# Side-chain replacements in a minibinder against single-stranded DNA-binding protein

The target is single-stranded DNA-binding protein from Saccharomycetales.

Target sequence: MLRLQARTFSSTARAQLAKINLIGTIGSDVTKATTSTGKEYVRYSLAVDSRSKNNDSTSWFNIACFNENQANFMSERLGKGARVYVEADVSNSLVEREDGSKYISWVLFQNNLEVVRFPKREEPAESE

Starting binder sequence: SANMEMVNAFKLLREKVSKTRDYKKGRAEKEALMKKYLGKADIDLLDRQEVIFDFIVEQLEADQ

Modelled complex:
Amino acid sequence: MLRLQARTFSSTARAQLAKINLIGTIGSDVTKATTSTGKEYVRYSLAVDSRSKNNDSTSWFNIACFNENQANFMSERLGKGARVYVEADVSNSLVEREDGSKYISWVLFQNNLEVVRFPKREEPAESE
Amino acid sequence: SANMEMVNAFKLLREKVSKTRDYKKGRAEKEALMKKYLGKADIDLLDRQEVIFDFIVEQLEADQ
């Protein structure tokens, strides 16, 4: 008797919108926060340097992570100076300021994280 | 403006919930604000939208 299996489609938002992969240095504290619906997340800034022969520049990304295990790990073990590989969903919003000028707000939503280099161990500077 | 009114409303909601820790009420109020300003309440996107607004507010305050 032949058994037929229906094909299941994975429901993911990442494939339909925009994704980014980054290797960079965490340039902020990894801050825990909670949304108004009680969802915990961490947020941090990531610095990514350009590797141009003739031009050095730094791109800064605001990243939020709702994955509970990744967020707990990052808040406990990572901070400024950590080098990481991050996979994220991309969002942006065109924002108009009160004076009529505009900027584009970029926010990345982390899907995956790999540590390349932990931050150096920070000893209390004056805790002796 | 209407955009700043929306941003301020979400900022106040976040501050209120952070203080009270009443997340069930926070969710209901967030849905109401989403409907009021955006015409819809997509529950699957509510938390991401809030984070986006938080970053926007943070940048606008820094610009002052």

All structures and changes in binding described here are computed predictions, not measurements.

## 1. Val17Leu and Leu60His

Binder Val17, in helix 1, rests against target Ser36, while binder Leu60, in helix 3, grazes target Val95, Arg97 and Tyr103. Together, Val17Leu and Leu60His are expected to weaken the complex, so the starting sequence remains the working design.

Leu17 still meets Ser36, His60 reaches target Glu98, and binder Asn3 meets target Glu96. Binder Asp63 stops packing against Arg97, a loss that may outweigh these additions.

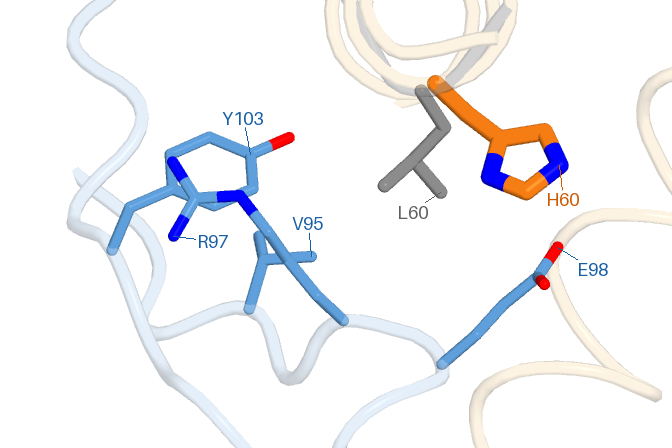
Leu60His with target Val95, Arg97, Glu98 and Tyr103; close-ups show the old side chain in gray, the new one in orange and target residues in blue. Throughout, dashed lines are the polar contacts of just the one model drawn; the text counts only contacts that most of the models share.

## 2. Arg48Ile

Binder Arg48, in helix 3, forms a salt bridge with target Asp89 and lies against target Phe109. Applied to the working design, Arg48Ile is predicted to disfavor binding strongly and is discarded.

No reliable binding pose emerges. Isoleucine is hydrophobic but lacks arginine's charge and reach, which suggests that the salt bridge helps anchor the helix.

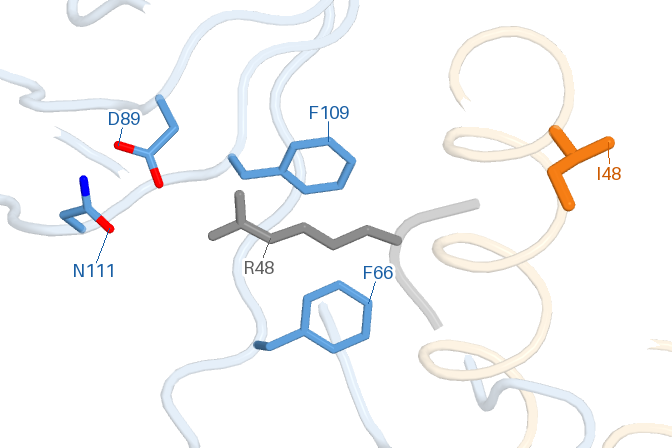
Arg48Ile, overlaid on the earlier pose, with target Phe66, Asp89, Phe109 and Asn111.

## 3. Arg48Ala and Ile56Leu

This design shortens binder Arg48, the partner of target Asp89, and reshapes Ile56, which meets target Val95 farther along helix 3. As a result, predicted affinity decreases, and neither replacement is kept.

The binder's placement is again uncertain. Removal of the salt bridge is a likely cause, although the effect of Leu56 cannot be separated.

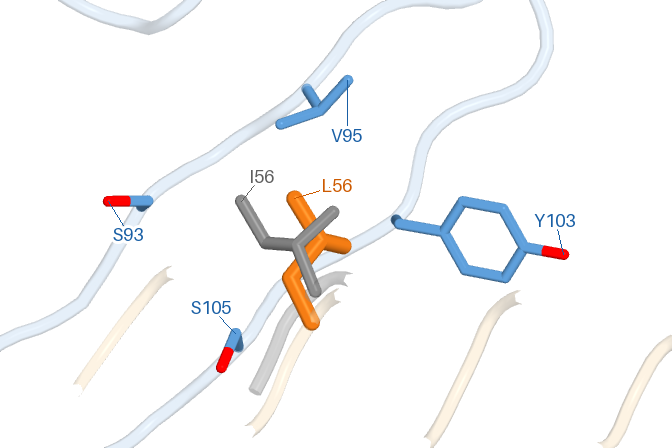
Ile56Leu with target Ser93, Val95, Tyr103 and Ser105.

## 4. Arg27Phe, Arg48Gly and Leu60Tyr

In the binder, Arg27 of helix 2 touches target Thr37, Arg48 pairs with target Asp89, and Leu60 skims the surface around target Val95. The combined replacements are expected to weaken the complex greatly and are dropped.

The model gives no dependable contacts. Glycine cannot pair with Asp89 and tends to destabilize helices, so it could account for the loss, but the new aromatic rings may also contribute.

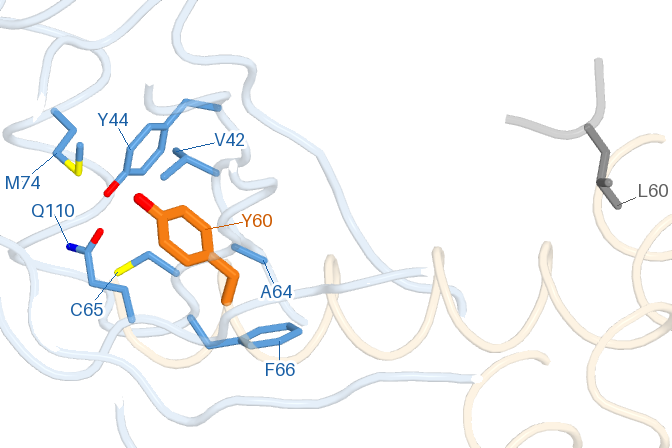
Leu60Tyr, overlaid on the earlier pose, with target residues including Tyr44, Phe66 and Met74.

## 5. Arg14Leu, Arg48Asp and Glu50Pro

Binder Arg14, in helix 1, brushes target Ala33, Thr34 and Tyr41. In helix 3, Arg48 pairs with target Asp89, while Glu50 meets target Thr35 and hydrogen-bonds to the backbone and side chain of target Ser36. Applied to the working design, these replacements strongly disfavor modelled binding and are not retained.

No bound arrangement is well defined. Asp48 would probably repel Asp89, and Pro50 would remove hydrogen bonds and could distort helix 3.

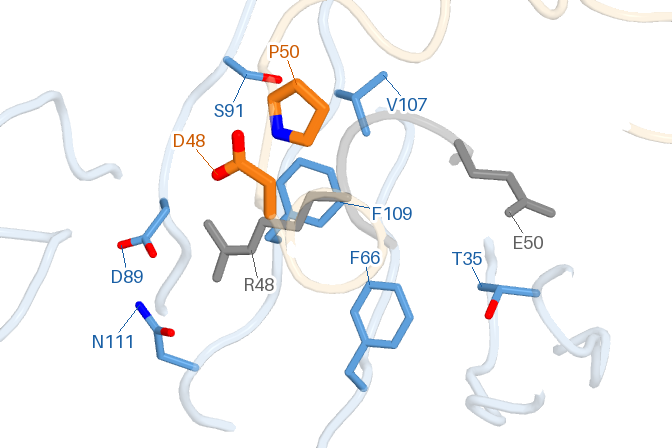
Glu50Pro and Arg48Asp, overlaid on the earlier pose, with target residues including Thr35, Asp89 and Phe109.

## 6. Val17Thr and Lys30Met

Binder Val17 packs against target Ser36, which binder Lys30, in helix 2, touches only lightly. As a result of Val17Thr and Lys30Met, predicted affinity increases greatly, and this becomes the working design.

Both new residues contact Ser36 much as their predecessors do, while binder Asp54 gains a salt bridge to target Arg43. Threonine may suit the polar loop better than valine or leucine, and methionine may improve packing between the binder's helices, but neither is tested alone.

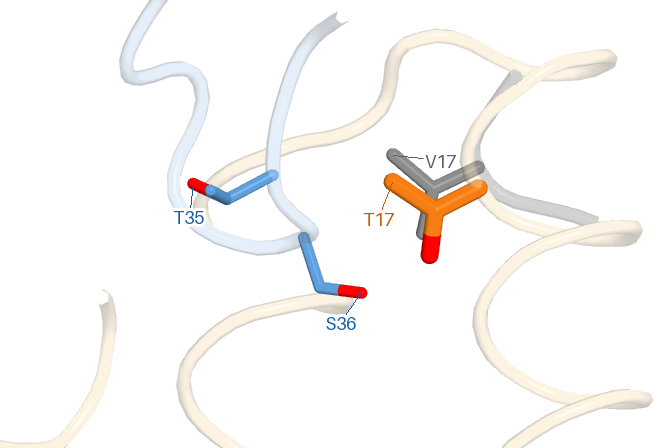
Val17Thr with target Thr35 and Ser36.

## 7. Gln49Lys

Binder Gln49, in helix 3, has no persistent contact with the target. Gln49Lys is expected to weaken the complex and is set aside.

Lys49 finds no steady partner either, and binder Asn3 loses a hydrogen bond to the backbone of target Glu96. The added charge may act indirectly, since the local contacts offer no explanation.

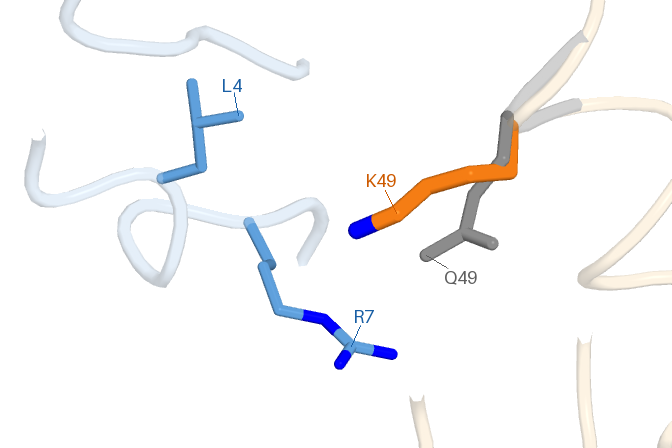
Gln49Lys with target Leu4 and Arg7.

## 8. Ala2Lys, Gln49Glu and Ile56Tyr

Binder Ala2, in helix 1, and Gln49 lack stable target contacts, whereas Ile56 sits against target Val95. Applied to the working design, the replacements are predicted to disfavor binding, and none is carried forward.

Lys2 engages target Glu98, Glu49 hydrogen-bonds to target Ser93, and Tyr56 packs against target Val95 and Tyr103. Binder Ile52 also gains contact with target Ser91, Asn92 and Ser93. However, binder Asp63 loses its packing and salt bridge with target Arg97, which may offset the broader interface.

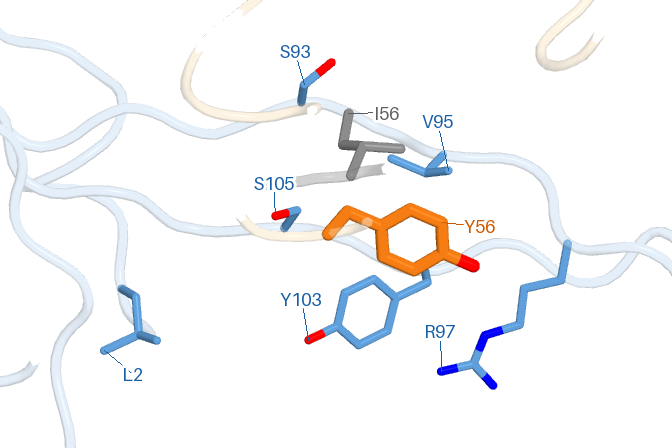
Ile56Tyr with target residues including Ser93, Val95, Arg97 and Tyr103.

## 9. Arg27Gln, Asp47Ser and Gln59Met

Binder Arg27 touches target Thr37. In helix 3, Asp47 hydrogen-bonds to target Thr35 and Thr37 and lies against target Lys39 and Phe66, while Gln59 meets target Tyr103. With these replacements, computed affinity decreases, and the working design stands.

Gln27 and Met59 keep the same partners, but Ser47 retains only Thr37 and Phe66. Elsewhere, binder Arg48 gains packing with target Asp89, and binder Asp63 loses packing with target Arg97. The small, neutral serine plausibly holds the region around Thr35 less well.

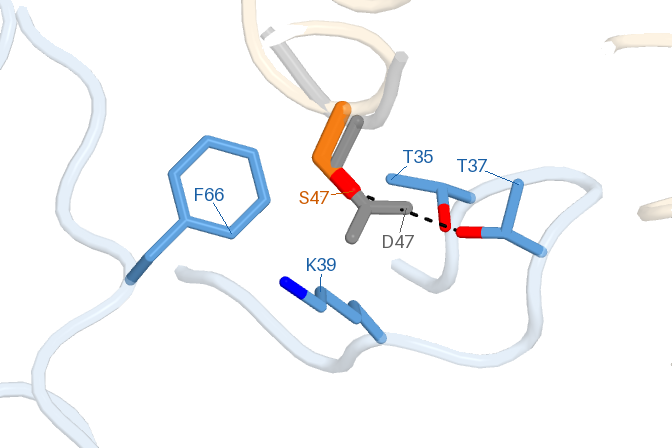
Asp47Ser with target Thr35, Thr37, Lys39 and Phe66.

## 10. Arg27Lys

Binder Arg27, which leans on target Thr37, is exchanged for another basic residue. Arg27Lys is expected to leave the strength of the complex about unchanged, and the working design keeps arginine.

Lys27 makes the same contact, suggesting that this packing does not require a guanidinium group.

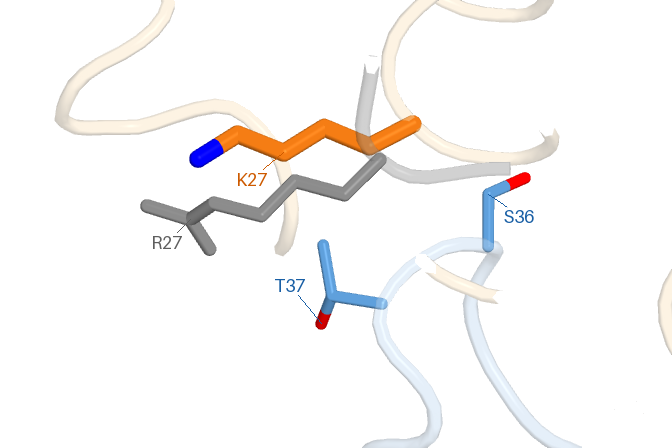
Arg27Lys with target Ser36 and Thr37.

## 11. Leu13Glu and Phe55Asn

Binder Leu13, in helix 1, has marginal contact with target Ser36, while Phe55, in helix 3, lies across target Arg43, Asn62 and Val107. Applied to the working design, the pair strongly disfavors predicted binding and is discarded.

The binder cannot be placed with confidence. Asparagine probably fails to cover the strand surface beneath the ring, and a charge at position 13 could also disturb the binder's fold.

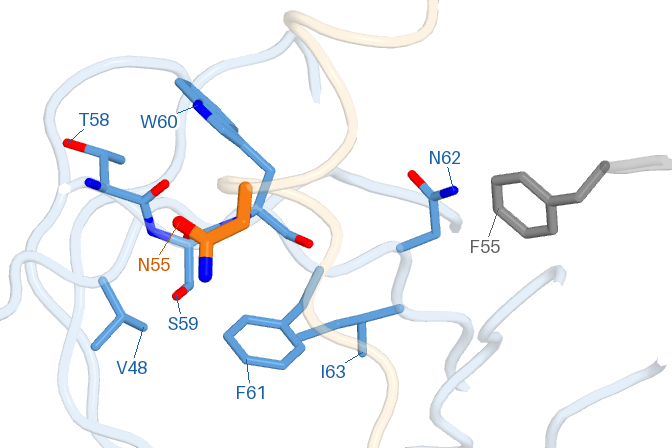
Phe55Asn, overlaid on the earlier pose, with target residues including Trp60, Phe61 and Asn62.

## 12. Leu46Val

Binder Leu46, in helix 3, only just reaches target Thr37. As a result of Leu46Val, predicted affinity increases, and the replacement joins the working design.

Val46 makes no lasting target contact, but the binder shifts. Its Arg14 now hydrogen-bonds to target Ser93, and its Met34 and Leu38 meet target Ser36 and Thr37, respectively. Binder Ser1, Asn3 and Thr17 lose their respective contacts with target Glu98, Glu96 and Ser36. The benefit seems to arise indirectly from this reseating.

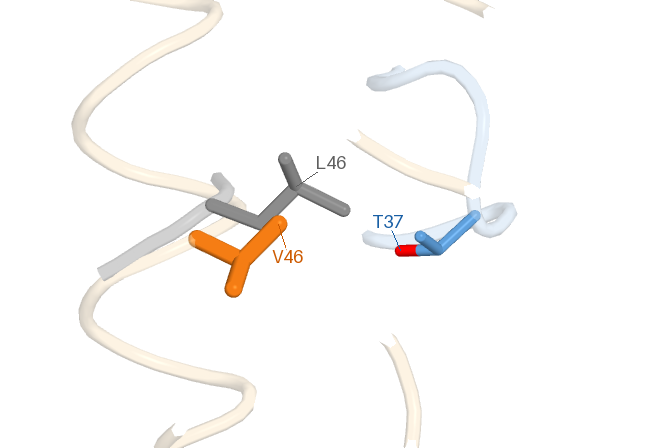
Leu46Val with target Thr37.

## 13. Val51Asn and Ile52Trp

In binder helix 3, Val51 nestles among target Tyr41, Phe66 and Phe109, and Ile52 meets target Val107 and Phe109. Val51Asn with Ile52Trp is expected to weaken the complex severely, so the working design is unchanged.

No trustworthy pose is obtained. A polar amide may be costly to bury among aromatic rings, and tryptophan may be too bulky for its site.

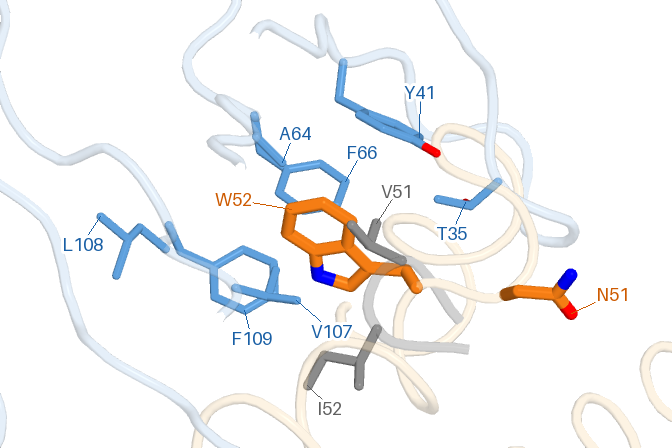
Ile52Trp and Val51Asn, overlaid on the earlier pose, with target residues including Tyr41, Phe66, Val107 and Phe109.

## 14. Arg48Phe and Val51Trp

Binder Arg48 engages target Asp89 and Phe109, and binder Val51 occupies the adjoining aromatic patch. Applied to the working design, these replacements are computed to disfavor binding heavily and are dropped.

The bound geometry is unresolved. Phenylalanine cannot supply the salt bridge, and tryptophan probably crowds a space that fits valine.

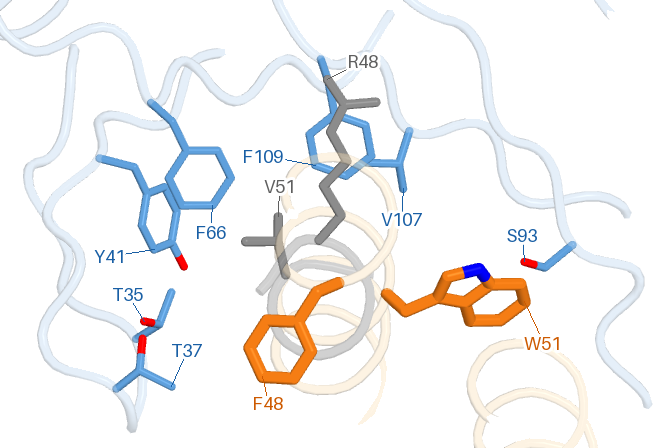
Val51Trp and Arg48Phe, overlaid on the earlier pose, with target residues including Tyr41, Phe66 and Phe109.

## 15. Ala2Leu, Asp44Glu and Ile56Tyr

Binder Ala2 has no regular target partner. In helix 3, Asp44 forms a salt bridge with target Lys39, and Ile56 touches target Val95. As a result of the replacements, predicted affinity falls sharply, and none is kept.

Leu2 meets target Glu96, and Tyr56 packs against target Val95 and Tyr103 and hydrogen-bonds to target Arg97, but Glu44 loses the salt bridge. The binder moves, bringing its Ile52 against target Asn92 and Ser93 while undoing the contacts gained in design 12. Those losses may explain the decline.

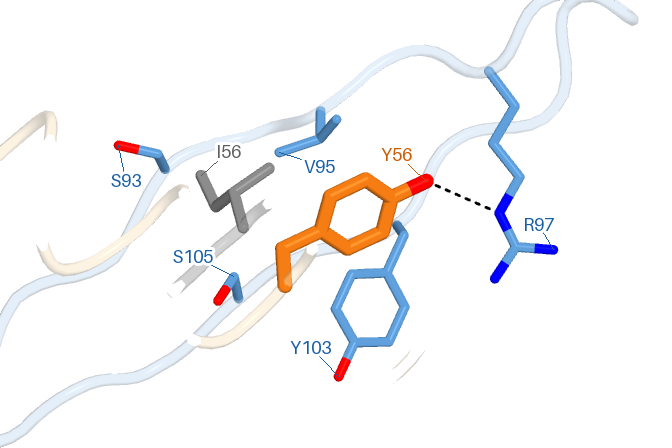
Ile56Tyr with target Ser93, Val95, Arg97, Tyr103 and Ser105.

## 16. Val46Leu, Glu50His and Ile56Tyr

Along binder helix 3, Val46 has no sustained target contact, Glu50 engages target Thr35 and Ser36, and Ile56 meets target Val95. Together, the replacements are expected to strengthen the complex, and all enter the working design.

Leu46 also lacks a steady partner, while His50 preserves glutamate's packing and hydrogen bonds. Tyr56 lies against target Ser93 and Val95 and hydrogen-bonds to the backbone of target Leu94. Binder Glu31 and Asp63 gain hydrogen bonds to target Ser36 and Tyr103, respectively, whereas binder Leu38 and Asp44 lose their contacts with target Thr37 and Lys39. The bond to Leu94, absent from designs 8 and 15, may help tyrosine here, although no single replacement can be credited.

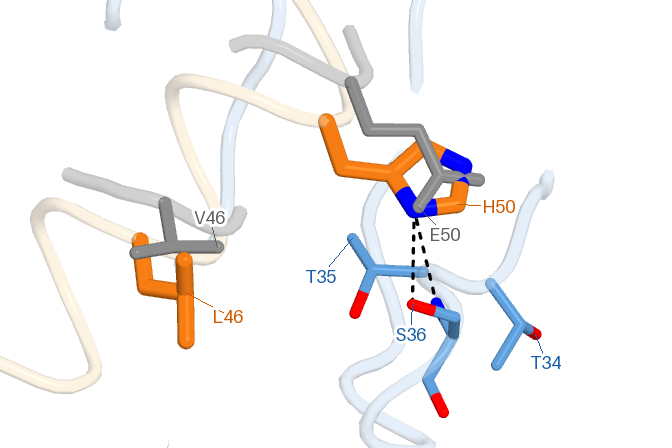
Glu50His and Val46Leu with target Thr34, Thr35 and Ser36.

## The resulting binder and the target's preferences

Design 16 is the best overall, with a confidently modelled interface and far better predicted binding than the start. It carries Val17Thr, Lys30Met, Glu50His and Ile56Tyr, with position 46 returned to leucine.

Final binder sequence: SANMEMVNAFKLLREKTSKTRDYKKGRAEMEALMKKYLGKADIDLLDRQHVIFDFYVEQLEADQ

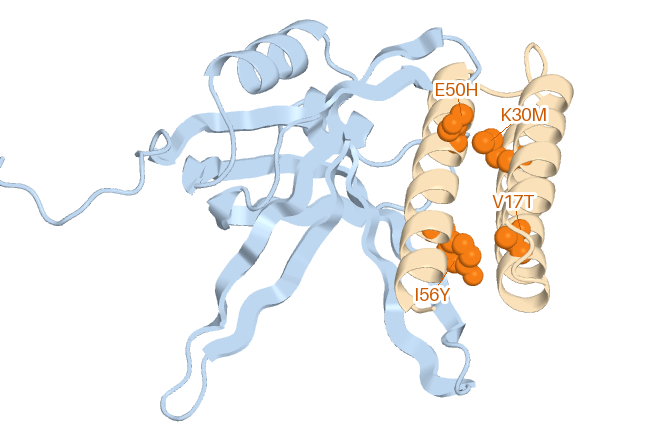
The final complex, with the target in pale blue, the binder in pale orange and side chains that differ from the start as orange spheres.

The predictions favor an interface carried by binder helix 3, with a hydrophobic center and polar anchors. Compact Val51 fits among target Tyr41, Phe66 and Phe109, aliphatic Ile52 covers target Val107 and Phe109, and aromatic Phe55 spans target Arg43, Asn62 and Val107. Binder position 48 favors a long, positive side chain facing target Asp89, since every design lacking this arginine fares worse. Acidic Asp47 engages target Thr35 and Thr37, and binder Glu58, never varied, pairs with target Arg43.

Around target Ser36, the favored designs offer hydrogen bonding from glutamate or histidine at binder position 50, and they benefit from Thr17 and Met30 introduced together. Binder position 56 supplies packing against target Val95, with tyrosine favored in only one combination.

The predictions argue against removing Arg48 and, less directly because the replacements come in groups, against shrinking Asp47, making positions 51 or 55 polar, putting tryptophan at 51 or 52, or introducing glycine or proline into helix 3. Added contacts at the rim do not reliably improve predicted binding when established ones are lost.